# Designing a nanobody against a putative pre-16S rRNA nuclease

The target is a putative pre-16S rRNA nuclease from a Planctomycetota bacterium.

Target sequence: MKGRVLGIDYGDKRIGLALTDPMRIIASPFRVIHRTELEADLDVLAEIIREEDVVELVMGEPRNTDGTVGPMVERVRRFAAKLVERCPLPLHWVDETYTSLEADQLLRQAHKDWRKRKAKIDMVAAQVILRSFLENS

Starting nanobody, numbered sequentially rather than by an antibody scheme: QVQLVESGGGLVQPGGSLRLSCAASGFTFDEYLMNWYRQVPGQGLEWVTSINYGGRAQYADSVKGRFTVSRDNPKSTVSLQMNSLKPEDTGVYYCMADGVTYSGDRHWGQGTQVTVSS

Predicted starting complex, target first:
């Protein structure tokens, strides 16, 4: 009865995705979207949300190293607003400073091919965001 | 200050209907995603439905086809029409306003009790 949560790692070139099972016990890497245009990217996300029966969204909260708001923060927030406009679901923000050691270990295990590594990095980053949401909810 | 006040809860027989209302004040209502959650006895909070600024809605599978969410932006209200109610729908229903672009910009109502019992 809980429903699946989609974890989203926003990027300018790629969007990493992770999903939970319906009972929200496991968070798994799922997919990478290779970005083209905003509306096309949102169409892909909307289809995934529908096909996977997603009921809630989670994104990493963007921060500059000094805590200020910059162009990247504004892009992430605008993307989130457009996503919710397209797909009206609750969207949760997760502080991306969650255990850098655990995240680094997960990412290093994915490394054999640098192109595969970039796609895996994005999906694993989404997985870490989603695990943080589950642990803190 | 921001306020969300739910109303319309009560006792109803299985198969009956209720209409919940959430009155909002203290923020720019038509810029917020509006949500209904419910607290079912013995379970955590469960997402029920959301309706965005332009009136597009999504529903949990357990209520799809039975519940309808609507909003009236000029009156700063969101409503939940609940038809074909089941005992499993019993719980405290909460209205939540989400500004989306800021992590701390969520506001919750105090809830309204819905009891479906013969």
């Amino acid at each position: 009865m809980k429903g699946r949560v989609l974890g989203i790692d926003y990027g300018d070139k790629r969007i990493g995705l992770a999903l939970t099972d319906p009972m929200r016990i496991i968070a798994s890497p799922f997919r990478v979207i290779h970005r083209t245009e905003l509306e096309a990217d949102l169409d892909v996300l909307a289809e995934i949300i529908r096909e996977e029966d997603v009921v809630e969204l989670v994104m990493g909260e963007p921060r500059n190293t000094d805590g200020t708001v910059g162009p990247m923060v504004e892009r992430v927030r605008r993307f989130a607003a457009k996503l919710v406009e397209r797909c009206p679901l609750p969207l949760h923000w997760v502080d991306e400073t969650y255990t850098s050691l655990e995240a680094d270990q997960l990412l290093r295990q994915a490394h054999k091919d640098w192109r595969k590594r970039k796609a895996k990095i994005d999906m694993v980053a989404a997985q870490v965001i989603l695990r943080s949401f589950l642990e803190n909810s | 200050q921001v306020q969300l006040v739910e109303s319309g809860g009560g006792l109803v027989q299985p198969g009956g209907s209720l209409r919940l209302s959430c009155a909002a004040s203290g923020f720019t209502f038509d810029e917020y995603l509006m949500n209904w959650y419910r607290q079912v006895p013995g379970q955590g909070l469960e997402w029920v439905t959301s309706i965005n600024y332009g009136g597009r809605a999504q529903y949990a599978d357990s209520v799809k086809g039975r519940f309808t969410v609507s909003r009236d932006n000029p009156k700063s209200t969101v409503s939940l029409q609940m038809n074909s109610l089941k005992p499993e729908d019993t719980g405290v229903y909460y209205c939540m306003a989400d500004g989306v672009t800021y992590s701390g910009d969520r506001h919750w109502g105090q809830g309204t009790q819905v009891t479906v019992s013969s």

Every structure and binding effect described here comes from computation, and none has been measured.

## CDR2 and the ends of CDR3

Problem: What happens when the starting nanobody takes Q58Y in CDR2, with D98Q and R106I in CDR3?

Solution: The design ranks worse. In the parent sequence, binder Q58 rests against target P88 and L89, while binder R106 hydrogen-bonds to target H92 and the L91 backbone. Isoleucine's side chain cannot make those bonds, but the new complex cannot be modelled reliably, so no single substitution takes the blame.

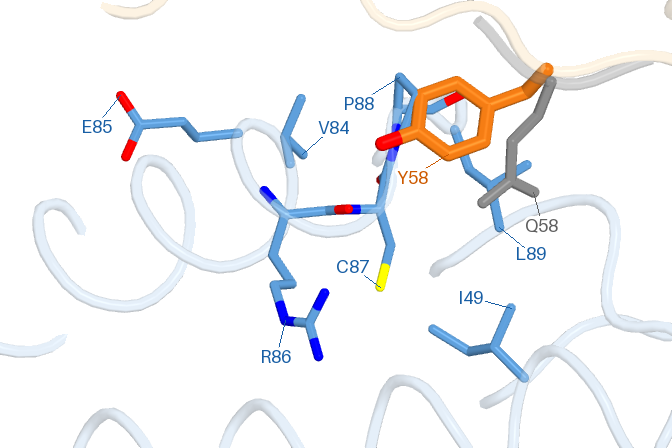
Q58Y laid onto the parent's pose near target P88 and L89, with the old side chain gray, the new one orange and target residues blue. Dashes in these pictures mark polar contacts in a single prediction; only those that persist from model to model count as bonds in the text.

Problem: How does the starting nanobody fare with Y53T and Q58G in CDR2, plus D98Q?

Solution: It is expected to be a far stronger binder, and becomes the parent sequence. Binder D98 only grazes target L91, whereas the longer, neutral glutamine lies against that strand residue and hydrogen-bonds to its backbone. The smaller CDR2 residues largely withdraw from target E85 and P88. Elsewhere, binder Y37 meets target E56, and binder S103 loses its hydrogen bond to target E61. The new backbone bond plausibly helps, though its contribution is not isolated.

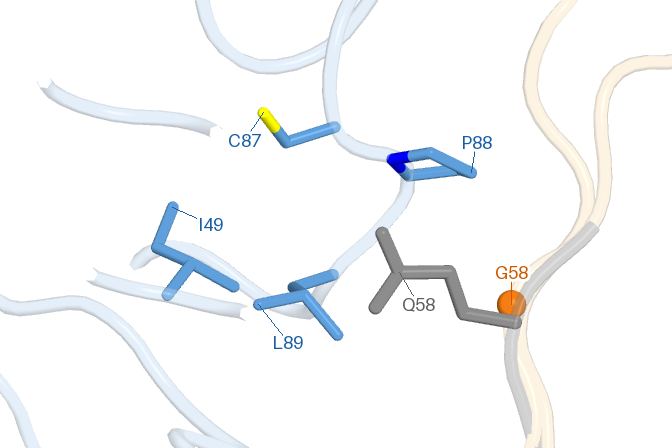
Q58G beside target C87, P88 and L89.

## Within CDR3

Problem: What does S103I do in CDR3?

Solution: It is predicted to diminish binding sharply. Isoleucine makes fuller contact with target W93 than serine does, but framework Y37 loses contact with target E56. Accommodating the branched side chain may shift the binder at the expense of other contacts.

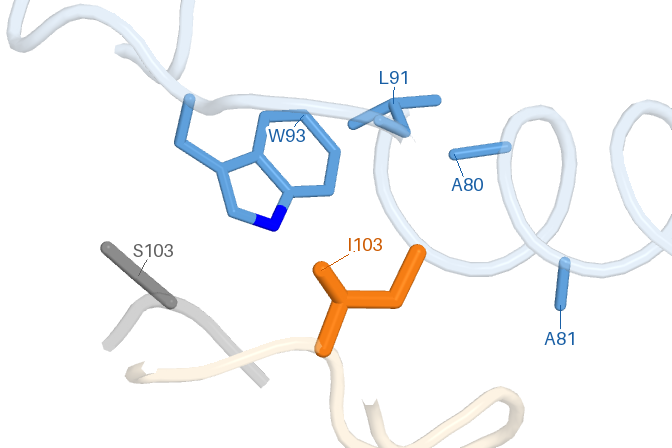
S103I near target L91 and W93, with the old binder laid onto the new pose.

Problem: How does G99Y, an aromatic ring in place of a CDR3 glycine, affect the design?

Solution: It ranks better and is carried forward. Neither residue touches the target consistently, so the effect may be indirect, perhaps through a less flexible loop. Binder R106 trades its hydrogen bond to target H92 for a salt bridge with target E56, while binder Y37 lets go of E56.

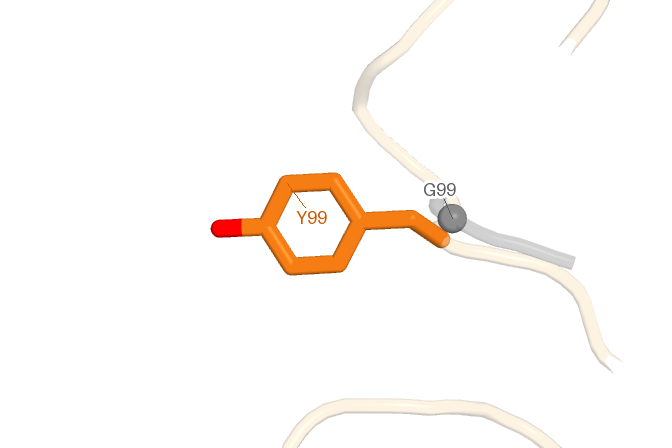
G99Y, with no target residue close enough to be drawn.

## Around target P88 and the neighboring helix

Problem: What follows from pairing A57S in CDR2 with Y102D in CDR3?

Solution: The result is expected to be a weaker binder. Before and after, these positions only brush target P88 and W93, respectively. However, binder R56 now sits near target R86, bringing positive charges together, and binder Y37 loses contact with target P90. Either shift could contribute.

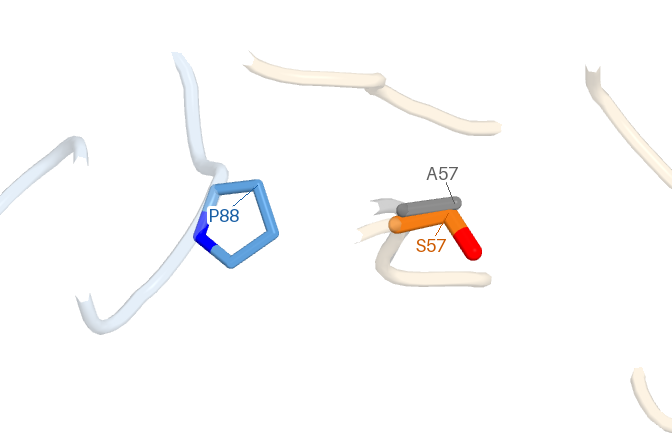
A57S beside target P88.

Problem: What is the effect of L33Y in CDR1?

Solution: The design ranks far worse. Binder L33 nestles against target V84 and P88, a nonpolar patch well suited to leucine. No dependable binding arrangement emerges with tyrosine, which may be too large for the space.

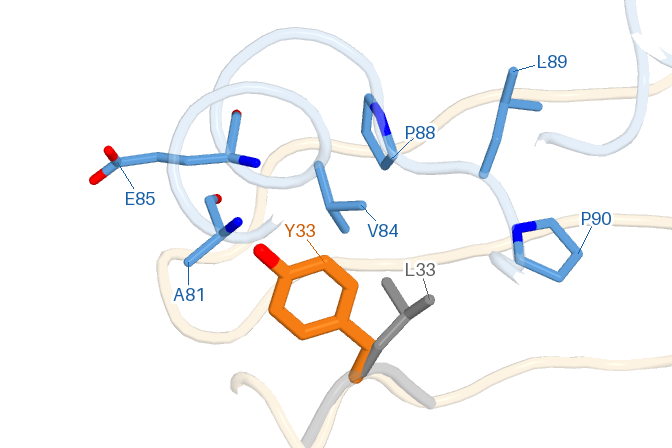
L33Y laid onto the parent's pose near target V84, E85 and P88.

Problem: What comes of Y102F, which removes a hydroxyl from CDR3?

Solution: Predicted binding is essentially unchanged, and the parent sequence keeps tyrosine. Both rings merely skim target W93, suggesting that the hydroxyl adds little.

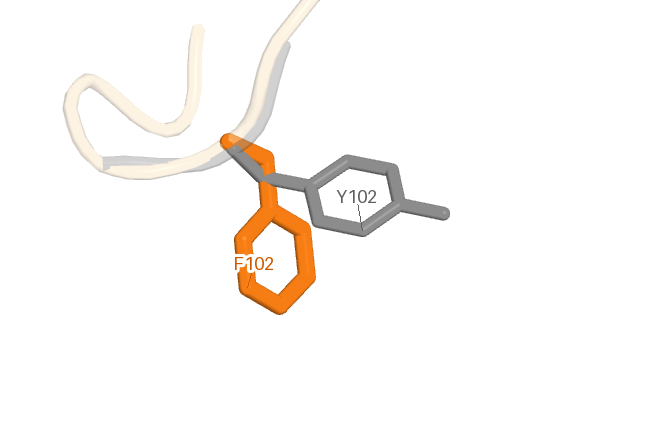
Y102F, with no target residue near enough to be shown.

Problem: And what of T101S, which removes a methyl group next door?

Solution: This substitution is predicted to diminish binding. The backbone hydrogen bond to target R77 survives, but threonine's close fit against that helix residue is lost, as is binder Y37's contact with target P90. The methyl group appears to provide useful packing.

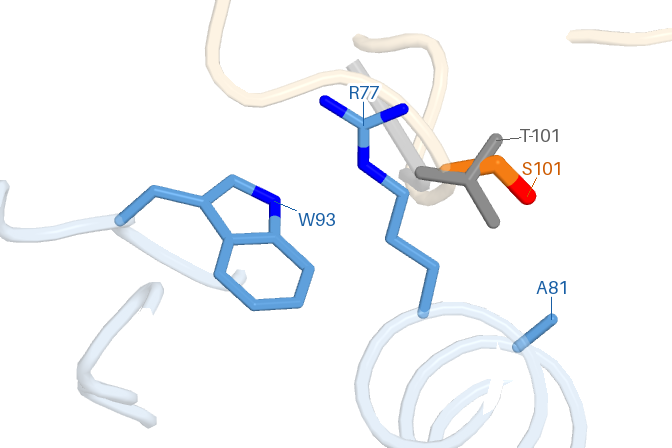
T101S among target R77, A81 and W93.

## The target's P88 loop and L91 strand

Problem: How do S50N and G58P in CDR2 combine with S103N in CDR3?

Solution: Together they rank far worse. In the parent sequence, binder S50 sits against target P88, binder G58 grazes it, and binder S103 now leans on target W93. Larger asparagines could crowd these sites, and proline could distort the backbone, but without a reliable structure the cause stays open.

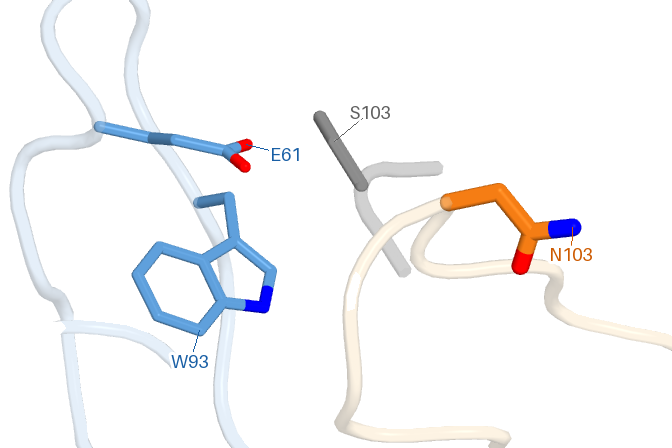
S103N laid onto the parent's pose near target E61 and W93.

Problem: What happens with threonine at two CDR3 positions, Q98T and Y102T?

Solution: The design is expected to be a weaker binder. Binder Q98's hydrogen bond to the target L91 backbone disappears, probably because threonine is too short to reach, and binder R106 loses its bond to that backbone too. Binder T102 makes only glancing contact with target R77 and W93. The looser hold on the strand is a likely cause, though either substitution may contribute.

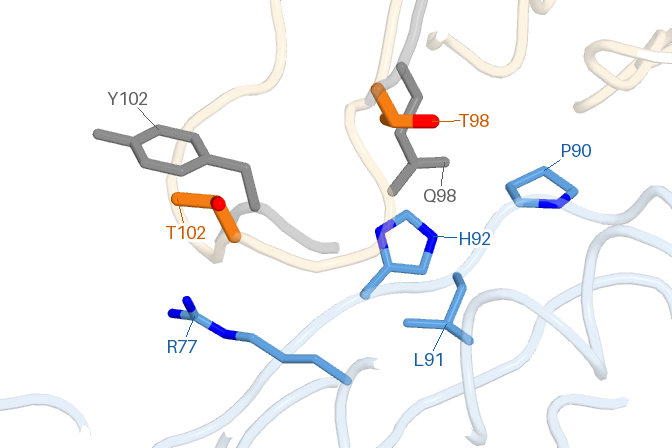
Q98T and Y102T with target R77, P90, L91 and H92.

Problem: How does V100L, which adds one carbon to CDR3, change things?

Solution: It is predicted to diminish binding greatly. Binder V100 fits against A80 and V84 on the target helix, while its backbone hydrogen-bonds to target W93. Of these, leucine keeps only the V84 contact, and a new contact between binder Y102 and target R77 does not compensate. Valine's compact shape seems to let the loop engage helix and strand at once.

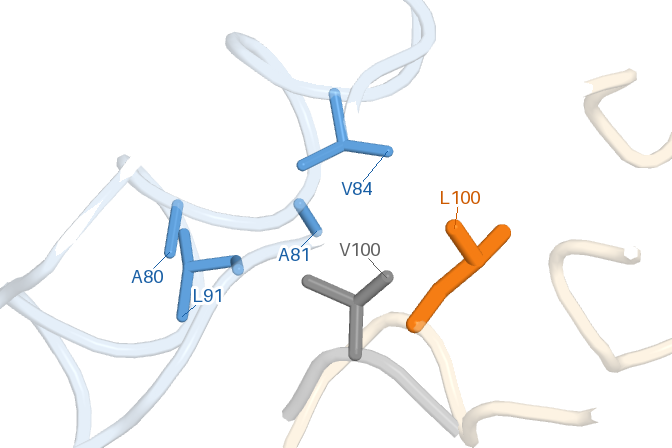
V100L beside target A80, A81, V84 and L91.

Problem: What does S50G do in CDR2?

Solution: The design ranks far worse. Serine sits snugly against target P88, which glycine scarcely reaches. Removing the side chain may leave a gap or loosen the backbone, although this small contact change does not fully explain so large an effect.

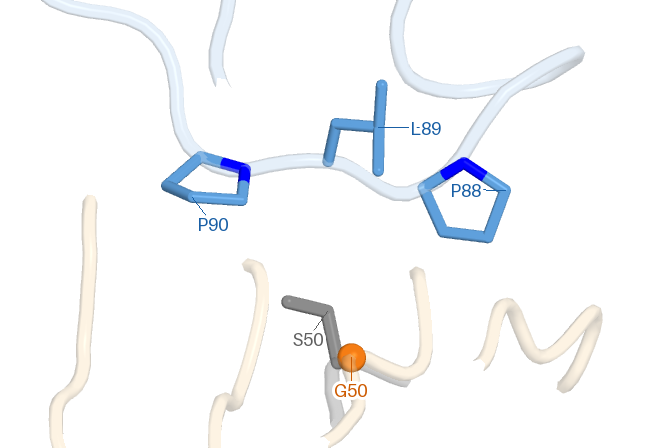
S50G near target P88, L89 and P90.

Problem: How does CDR3 respond to Q98Y together with V100I?

Solution: A much weaker binder is expected, and its placement on the target is uncertain. The substitutions alter both the glutamine bonded to target L91 and the valine fitted against target A80 and V84. Excess bulk would be consistent with V100L, but the two effects cannot be separated.

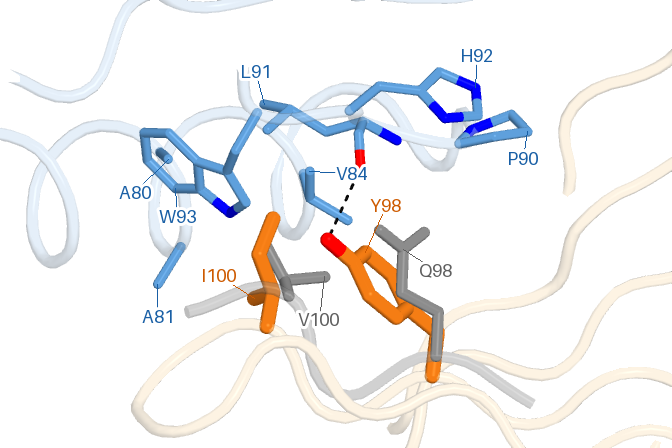
Q98Y and V100I laid onto the parent's pose near target A80, V84, L91 and W93.

## The edges of the interface

Problem: What is the result of A57F in CDR2?

Solution: It ranks worse. The ring makes no more of target P88 than alanine does, and the neighboring binder R56 loses its contact with that proline. The added bulk may nudge the loop out of position.

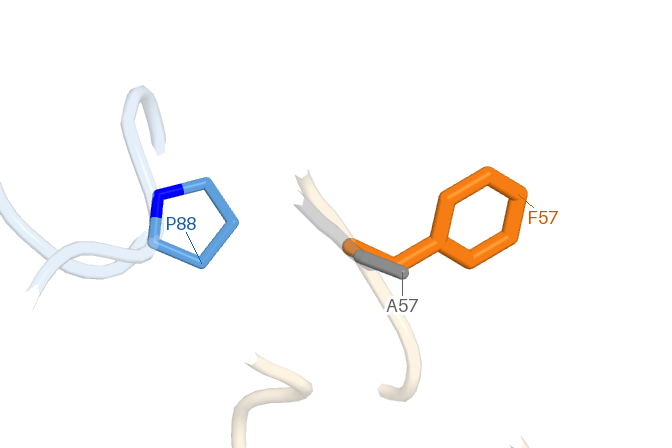
A57F next to target P88.

Problem: What do D30S in CDR1 and R106K in CDR3 do together?

Solution: The pair is predicted to boost binding and is kept. Binder position 30 has no lasting target contact either way. Lysine gives up arginine's salt bridge to target E56 and its bond to the L91 backbone, hydrogen-bonding to target H92 instead. Binder Y37 regains its packing and hydrogen bond with E56, while binder S50 eases away from target P88. Lysine may free E56 for the tyrosine, but D30S could also matter.

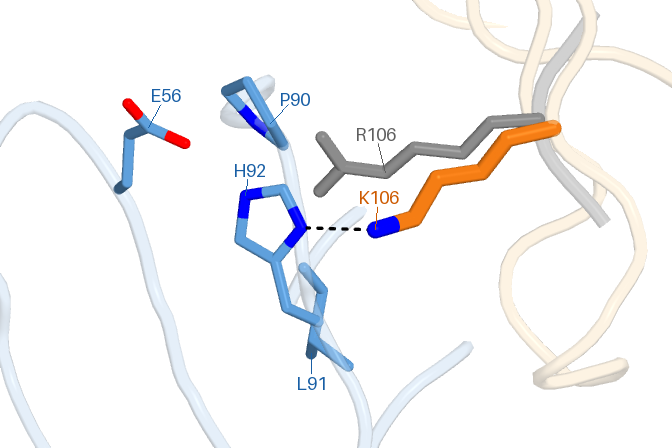
R106K among target E56, P90, L91 and H92.

## The whole interface

The best design carries D30S, Y53T, Q58G, D98Q, G99Y and R106K, and is expected to be a far stronger binder than the starting nanobody.

Final sequence: QVQLVESGGGLVQPGGSLRLSCAASGFTFSEYLMNWYRQVPGQGLEWVTSINTGGRAGYADSVKGRFTVSRDNPKSTVSLQMNSLKPEDTGVYYCMAQYVTYSGDKHWGQGTQVTVSS

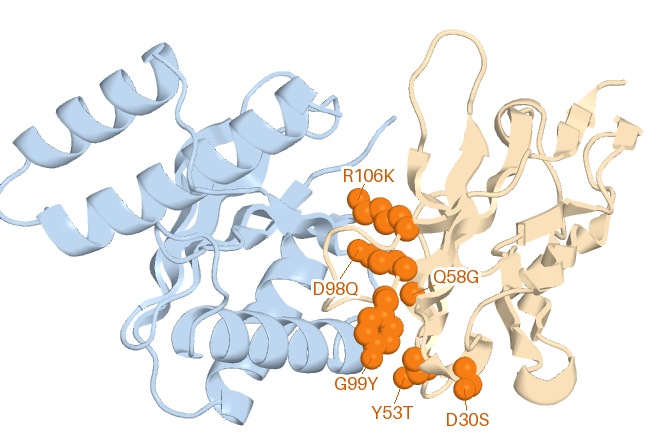
The final complex, with the target pale blue, the binder pale orange and side chains that differ from the start as orange spheres.

The predictions favor a CDR3 that spans the target's helix and strand. That means a compact valine at 100 against target A80 and V84, threonine at 101 against R77 and A81, and glutamine at 98 reaching the L91 backbone. Small, polar binder S103 suits target E61 and W93, and binder K106 supplies a hydrogen bond to H92. Tyrosine is preferred over glycine at 99, apparently for indirect reasons.

Around the target's P88 loop, the favored design keeps binder L33 against V84 and uses binder N52 and R56 to hydrogen-bond to the target backbone, with serine at 50, alanine at 57 and glycine at 58. Framework aromatics extend the interface: W47 covers target V55, L89 and P90, and Y37 engages target E56 and P90.

The predictions argue against extra bulk at binder positions 33, 57, 100 and 103, and against trimming S50 or T101. At these sites they favor a closely matched side chain, and even one carbon more or less can matter.